Client: What chemical problem does this site pose? The target is an antibiotic biosynthesis monooxygenase from Alphaproteobacteria.

Target sequence: MGIEPRSGPVIVTIEWLIREEDVVEFLKAMAERRRIRRRDGARHWTLLRDLTDPELWVERYDTPTWVEYVRQAQRITQADAEIADRVRALHKGPNPPVVHRMIERETATLPRGLPPQQSRQDGPGHPA

Starting 64-residue minibinder: DGRARALYEYLMENMDTITYEELEQVALTFFDLIYTIPNSPENVRYFKEIAKNALELMDEFERQ

Here is the predicted structure of the unmutated complex.
Amino acid sequence: MGIEPRSGPVIVTIEWLIREEDVVEFLKAMAERRRIRRRDGARHWTLLRDLTDPELWVERYDTPTWVEYVRQAQRITQADAEIADRVRALHKGPNPPVVHRMIERETATLPRGLPPQQSRQDGPGHPA
Amino acid sequence: DGRARALYEYLMENMDTITYEELEQVALTFFDLIYTIPNSPENVRYFKEIAKNALELMDEFERQ
Repeated sequence: MGIEPRSGPVIVTIEWLIREEDVVEFLKAMAERRRIRRRDGARHWTLLRDLTDPELWVERYDTPTWVEYVRQAQRITQADAEIADRVRALHKGPNPPVVHRMIERETATLPRGLPPQQSRQDGPGHPA
Repeated sequence: DGRARALYEYLMENMDTITYEELEQVALTFFDLIYTIPNSPENVRYFKEIAKNALELMDEFERQ
């Protein structure tokens, strides 16, 4: 199923695995990463820590459309890349972080021709 | 390692014939590479060129 340029919002989650001894350095780098992502149009940026596995952190943000998600990459500077590499170096290897890219879907949207009272796009919602 | 260059070359060689679905796959591959390979100055240059050209193609698809 293809994604159209104006499809959205696009929700991105990145699963970071961080050793306890690295948490302070990780949070410092993530403060910089938050600034970069918000500068580049990311919305609702948040950093989450799993309640069961304290080494698991989830970075979550969204962009209004698929096009806006791609446009963030055009704005990358070398300084931004160094921050990204710093965060990735803290990620417990050998595998890269798990990334999910999802389109929001409504759970109560009626079939075409029966407009709902609340306007939302179809798609998988935010996982619980 | 050359994966960013290879993706860039693929995009440039196929710009005239690429479908939107294929362009979507180029963008997804590109974003996975950002997490997979070093962000050396050379790789960042390729990443920016890939993004620039992909966006131009997306604009073209929207006008159709």

Consultant: The site mixes greasy side chains with charged ones, especially arginines, so a binder must cover nonpolar surface while accommodating polar neighbours. All structures and binding outcomes here are computed, with nothing measured. Each step edits the incumbent, the best binder so far.

Client: Is binding worse or better with Tyr20 to Asp, Tyr35 to Gln, Pro38 to Gln and Ala51 to Val?

Consultant: Far worse, the model predicts, so the start stays. The variant has no reliable placement. It gives up Tyr20 against the target's Ile3 to Pro5, and Tyr35 against target Ile14, Trp16, Pro97 and Val99. Losing those rings plausibly hurts, but no edit is isolated.

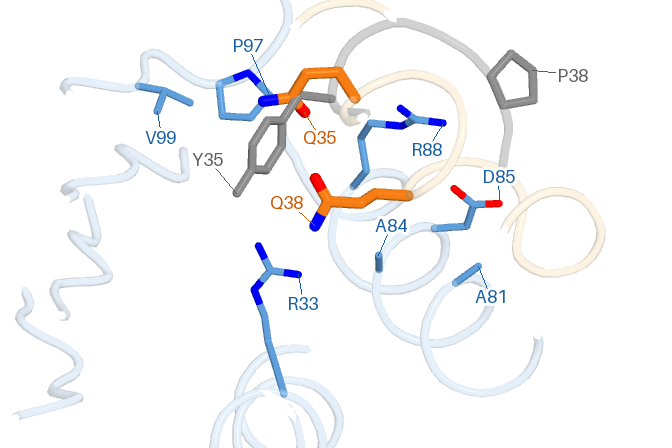
Tyr35 to Gln and Pro38 to Gln, overlaid on the earlier pose near target Arg33, Arg88 and Val99, with old side chains gray, new ones orange and target residues blue. In every panel, a dashed line is a polar contact in that particular model; the text counts only contacts that most of the models share.

Client: What is the net effect of Glu24 to Phe, in helix 2?

Consultant: A large predicted gain, giving a new incumbent. Glutamate touched target Ile3 and hydrogen-bonded to its backbone. Phenylalanine forfeits the bond but lies against both Ile3 and Trp66, while binder Leu28 leaves Trp66. A ring probably suits this greasy patch better than a charge.

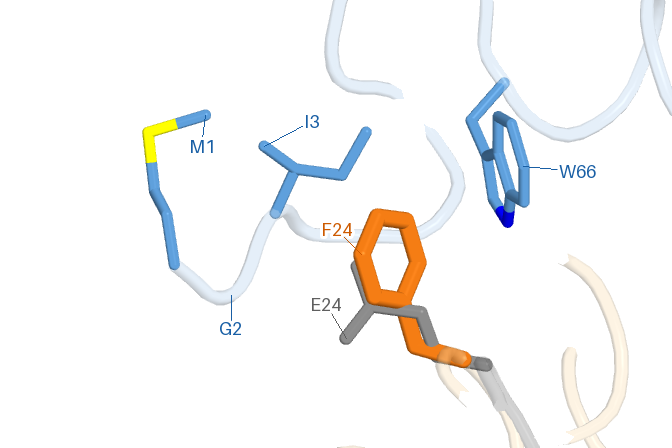
Glu24 to Phe beside target Met1, Gly2, Ile3 and Trp66.

Client: Describe the affinity change from Tyr20 to Val, Glu21 to Ile, Ala51 to Leu and Met58 to Trp.

Consultant: Predicted affinity falls steeply, and the incumbent stands. Val20 loses tyrosine's hydrogen bond to target Ile3 and only grazes Pro5, while Ile21 makes no lasting contact. Leu51 adds target Val70, and Trp58 trades Trp66 for Arg6 and Val67. The new contacts apparently cannot offset the losses.

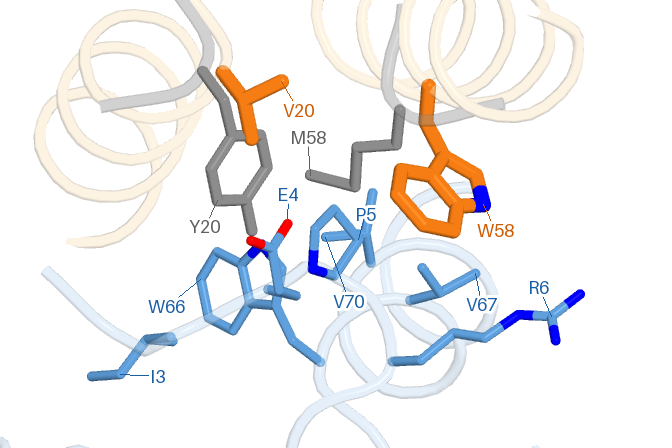
Met58 to Trp and Tyr20 to Val near target Ile3, Pro5 and Trp66.

Client: True or false: Ala6 to Leu with Asn39 to Gln would favor binding.

Consultant: True in the prediction, and both carry forward. Position 6, in helix 1, stays off the interface. In the loop, Gln39 keeps target Ala81 and Asp85, giving up a side-chain hydrogen bond to Asp85 but adding one from its backbone to Gln78. Either edit could be responsible.

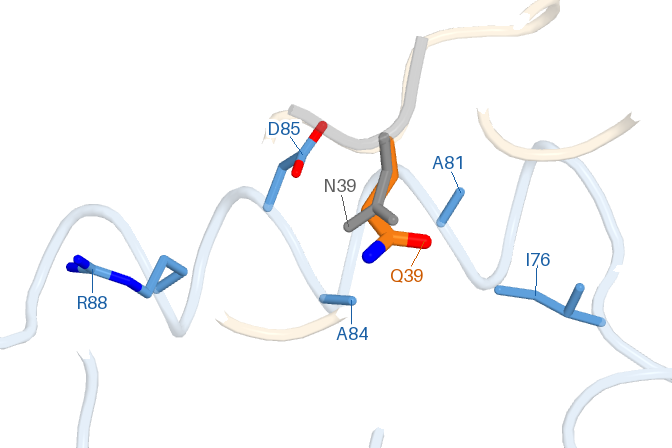
Asn39 to Gln near target Ala81, Asp85 and Arg88.

Client: Will the target be bound less tightly after Met15 to Tyr, Ala27 to Met, Phe30 to Met and Asp59 to Glu?

Consultant: No, more tightly according to the model, so all four join the incumbent. Met27 reaches target Val70 as well as Trp66, perhaps filling space that alanine left. Met30 keeps target Ala73, and positions 15 and 59 make no stable contact. Binder Leu28 regains Trp66 and Phe47 meets target Ile76. The credit cannot be divided.

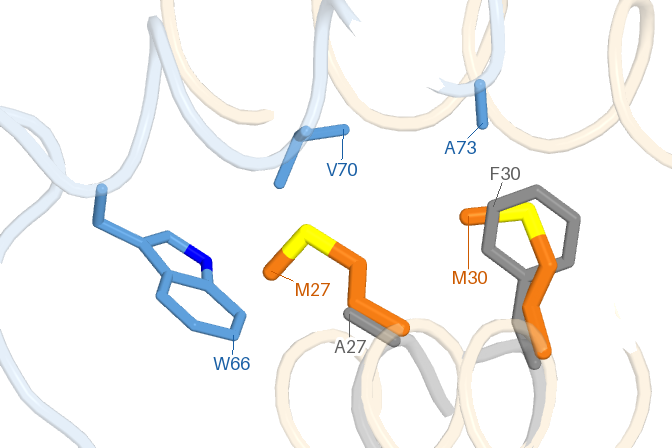
Ala27 to Met and Phe30 to Met beside target Trp66, Val70 and Ala73.

Client: Is binding worse or better with Glu62 to Gln, in helix 3?

Consultant: Neither; predicted binding is about unchanged, and Glu62 stays. Glutamine still rests against target Pro5 and Arg6 but loses the salt bridge to Arg6. That pairing seems dispensable, perhaps because water competes for it.

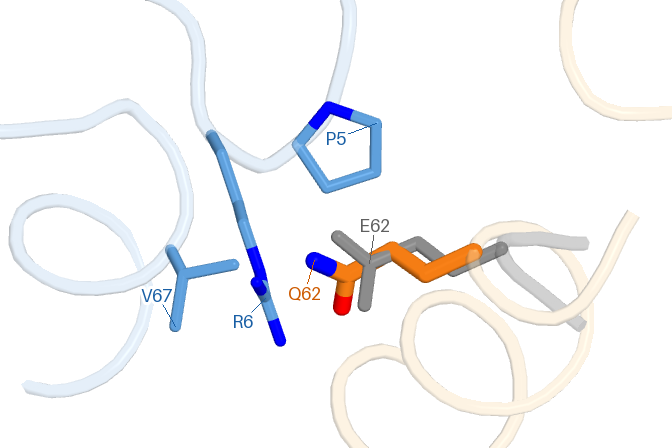
Glu62 to Gln near target Pro5, Arg6 and Val67.

Client: What is the net effect of Phe24 to Tyr?

Consultant: Essentially none is predicted, so Phe24 remains. Tyrosine keeps target Gly2, Ile3 and Trp66 but loses Met1, and its hydroxyl finds no partner. The shared ring probably does the work.

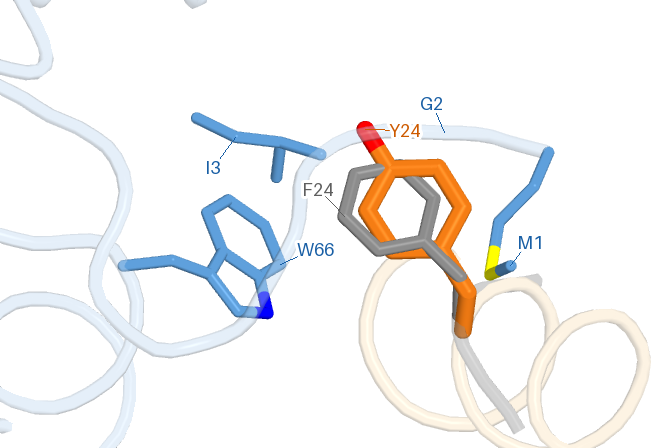
Phe24 to Tyr beside target Met1, Gly2, Ile3 and Trp66.

Client: How does affinity respond to Phe24 to His, Met27 to Ala, Met30 to Arg and Tyr35 to Glu?

Consultant: Predicted affinity drops sharply, and none is kept. The model cannot settle on a binding position, so the new contacts are unknown. Helix 2 surrenders nonpolar surface that covered the target's Trp66, Val70, Ala73 and strand residues, a likely collective cause.

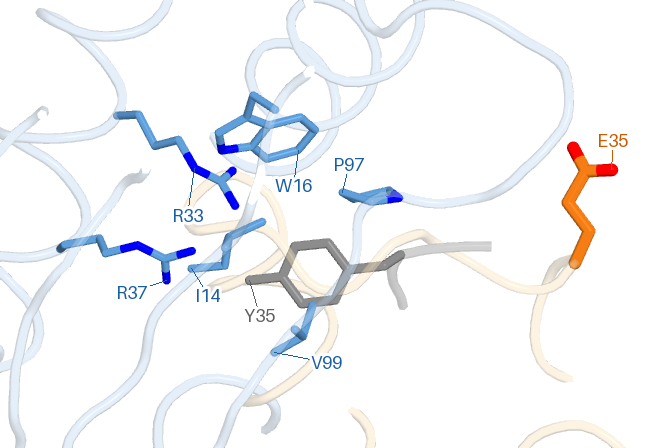
Tyr35 to Glu, overlaid on the earlier pose near target Ile14, Trp16, Arg33 and Arg37.

Client: True or false: Lys48 to Arg, Lys52 to Arg, Leu55 to Phe and Glu62 to Gly would favor binding.

Consultant: False; they are predicted to disfavor it strongly, and are dropped. The arginines reproduce the lysines' contacts, including hydrogen bonds from position 48 to the backbone of target Gln74 and Ile76. Phe55 loses target Val70 and Gln74, and Gly62 leaves Pro5 and Arg6. Poorer fit and glycine's weak helix preference are both suspects.

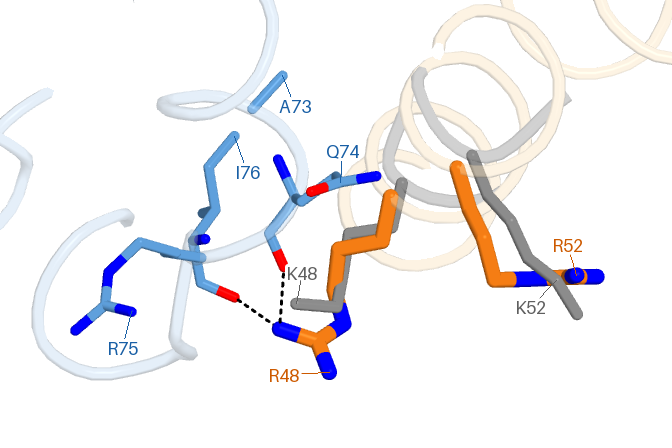
Lys48 to Arg and Lys52 to Arg near target Gln74, Arg75 and Ile76.

Client: Is the target held less tightly after Ala51 to Leu and Leu55 to Met?

Consultant: Yes, much less tightly in the prediction, so the incumbent holds. Leu51 keeps target Ala73 and Gln74, while Met55 loses Val67. Binder Val44 and Phe47 both leave target Ile76, suggesting that extra bulk at 51 may shift helix 3, though neither edit is isolated.

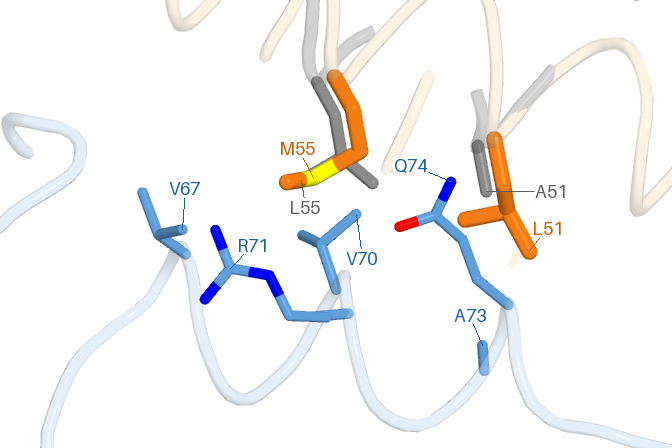
Leu55 to Met and Ala51 to Leu near target Val67, Val70, Ala73 and Gln74.

Client: Is binding worse or better with Tyr20 to Pro, Phe31 to Ala, Asp32 to Ser and Phe47 to Tyr?

Consultant: Predicted to be far worse, and all are discarded. Pro20 abandons target Ile3 and Pro5, Ala31 loses Val70 and Ala73, Ser32 cannot keep the salt bridge to Arg101, and Tyr47 leaves Ile76. Any of these losses could contribute.

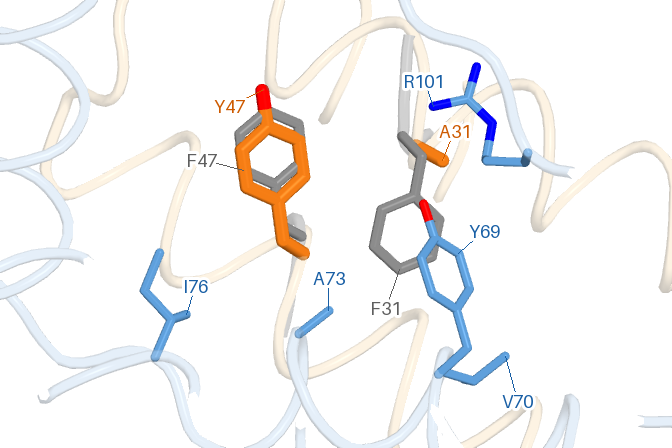
Phe31 to Ala and Phe47 to Tyr near target Tyr69, Val70, Ile76 and Arg101.

Client: What is the net effect of Met27 to Ala with Leu55 to Lys?

Consultant: A large computed loss, leaving the incumbent in place. Ala27 only brushes target Trp66 and Val70. Lys55 loses Val70 and Gln74 and brings positive charge near target Arg71. Uncovered surface and repulsion probably combine.

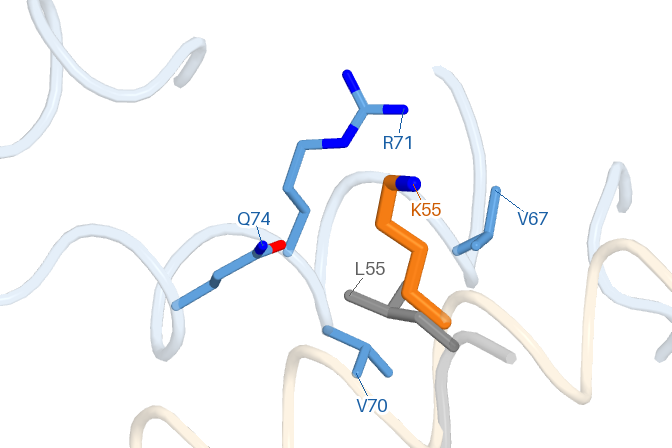
Leu55 to Lys beside target Val67, Val70, Arg71 and Gln74.

Client: Describe the affinity change from Tyr35 to Arg.

Consultant: Predicted affinity falls, so Tyr35 stays. Arginine keeps target Val99 and the backbone bond to Arg88, touches Pro96 and bonds to Pro97's backbone. However, it loses Ile14, Trp16 and the hydrogen bonds to Arg33 and Arg37. Tyrosine apparently suits this pocket by offering a ring to the nonpolar residues and a hydroxyl to the arginines.

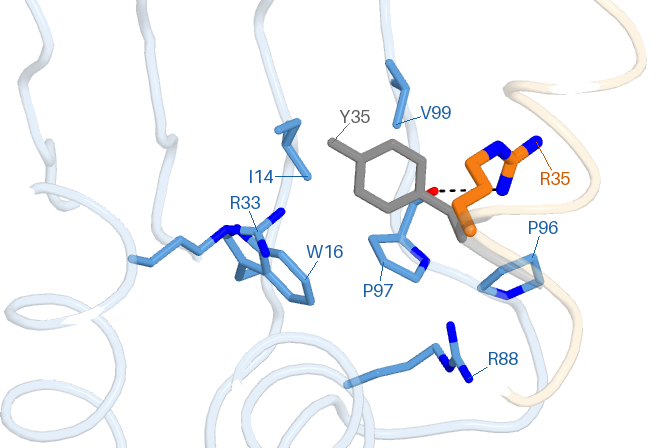
Tyr35 to Arg among target Ile14, Trp16, Arg33, Pro97 and Val99.

Client: True or false: Phe24 to Pro, Phe31 to Lys, Gln39 to His and Val44 to Leu would favor binding.

Consultant: False; the model strongly disfavors them, and none carries forward. Pro24 scarcely reaches target Ile3 and Trp66 and may distort helix 2. Lys31 trades target Val70 and Ala73 for hydrogen bonds to Tyr69 and Gln72. His39 and Leu44 add contacts, but apparently not enough to replace the rings.

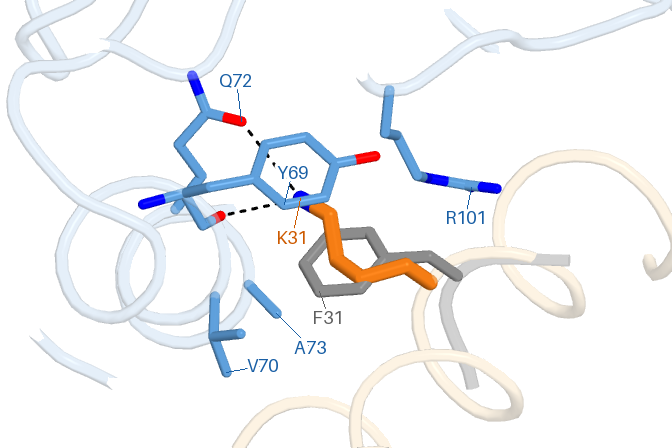
Phe31 to Lys near target Tyr69, Val70, Gln72 and Ala73.

Client: Will the target be bound less tightly after Leu55 to Gln?

Consultant: Yes, less tightly by prediction, so Leu55 remains. Glutamine hydrogen-bonds to target Arg71 and Gln74 but loses leucine's contact with Val67 and Val70. Covering those valines seems worth more than the new polar bonds.

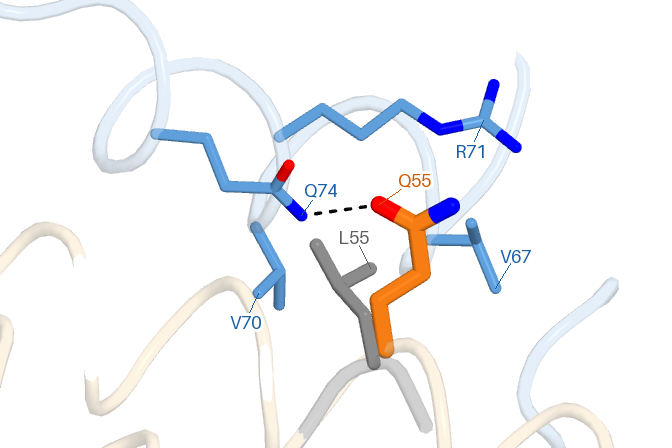
Leu55 to Gln beside target Val67, Val70, Arg71 and Gln74.

Client: Is binding worse or better with Lys48 to Tyr and Met58 to Val?

Consultant: Worse, as modelled, and neither is kept. Tyr48 touches target Gln74 but loses the hydrogen bonds to the target's backbone. Val58 keeps Pro5 while losing Trp66, Val67 and Val70, probably for lack of reach. Either change could explain the decline.

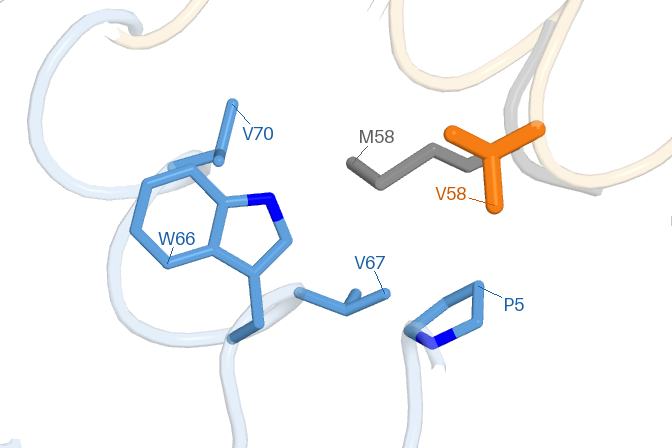
Met58 to Val near target Pro5, Trp66, Val67 and Val70.

Client: What is the net effect of Phe24 to His with Leu55 to Val?

Consultant: A predicted loss, so the incumbent stays. His24 keeps most of phenylalanine's contacts but is more polar. The shorter Val55 loses target Gln74, and binder Met58 leaves target Trp66. Weaker nonpolar cover at either position is plausible.

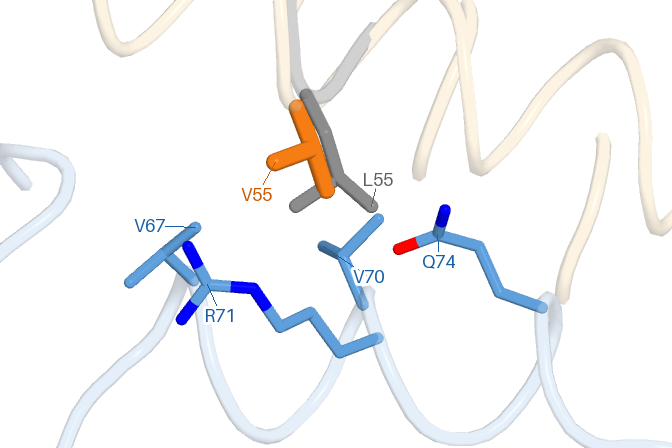
Leu55 to Val beside target Val67, Val70, Arg71 and Gln74.

Client: Describe the affinity change from Phe24 to Leu with Gln39 to Asp.

Consultant: Predicted affinity falls, and both are set aside. Leu24 keeps target Met1, Ile3 and Trp66 but lacks a flat ring. Asp39 gains a salt bridge to target Arg88, yet loses the backbone bond to Asp85 and sits near its like charge, which may cancel the benefit.

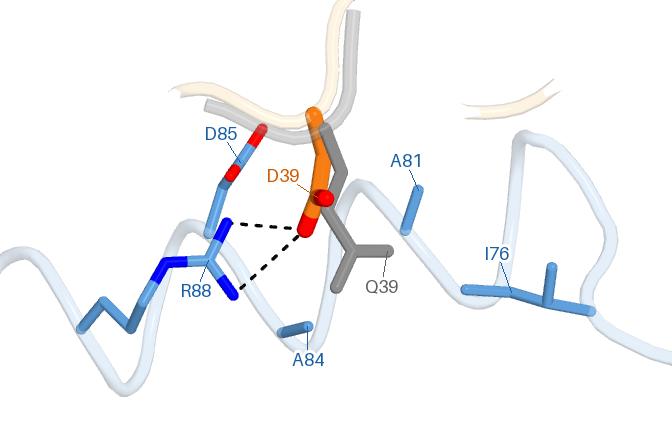
Gln39 to Asp near target Ala81, Asp85 and Arg88.

Client: Which design is best overall?

Consultant: The incumbent from step five, predicted to bind far better than the start, with a confidently modelled interface. It carries Leu6, Tyr15, Phe24, Met27, Met30, Gln39 and Glu59.

Final sequence: DGRARLLYEYLMENYDTITYEELFQVMLTMFDLIYTIPQSPENVRYFKEIAKNALELMEEFERQ

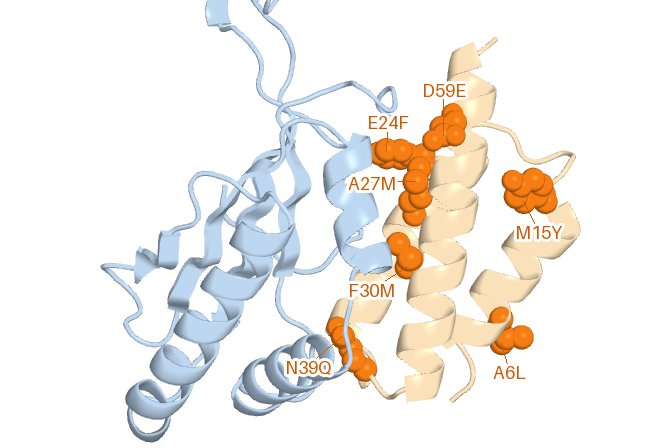
The final complex, with the target pale blue, the binder pale orange and side chains that differ from the start as orange spheres.

Client: What does this target want from a binder?

Consultant: The predictions favor broad nonpolar cover from helices 2 and 3. Single edits give the clearest evidence: Phe or Tyr at binder position 24 against target Ile3 and Trp66, Tyr35 in the pocket by target Trp16 and Arg33, and Leu55 over target Val67 and Val70.

Grouped edits more tentatively support keeping binder Tyr20, Phe31, long flexible methionines at 27 and 58, a small residue at 51, a neutral one at 39, and a hydrogen-bond donor such as Lys48 for the target's backbone. The charge at 62 appears optional.

The predictions discourage trading nonpolar contact for hydrogen bonds, shrinking the interface rings, putting proline or glycine in the contacting helices, and placing like charges beside target Arg71 or Asp85.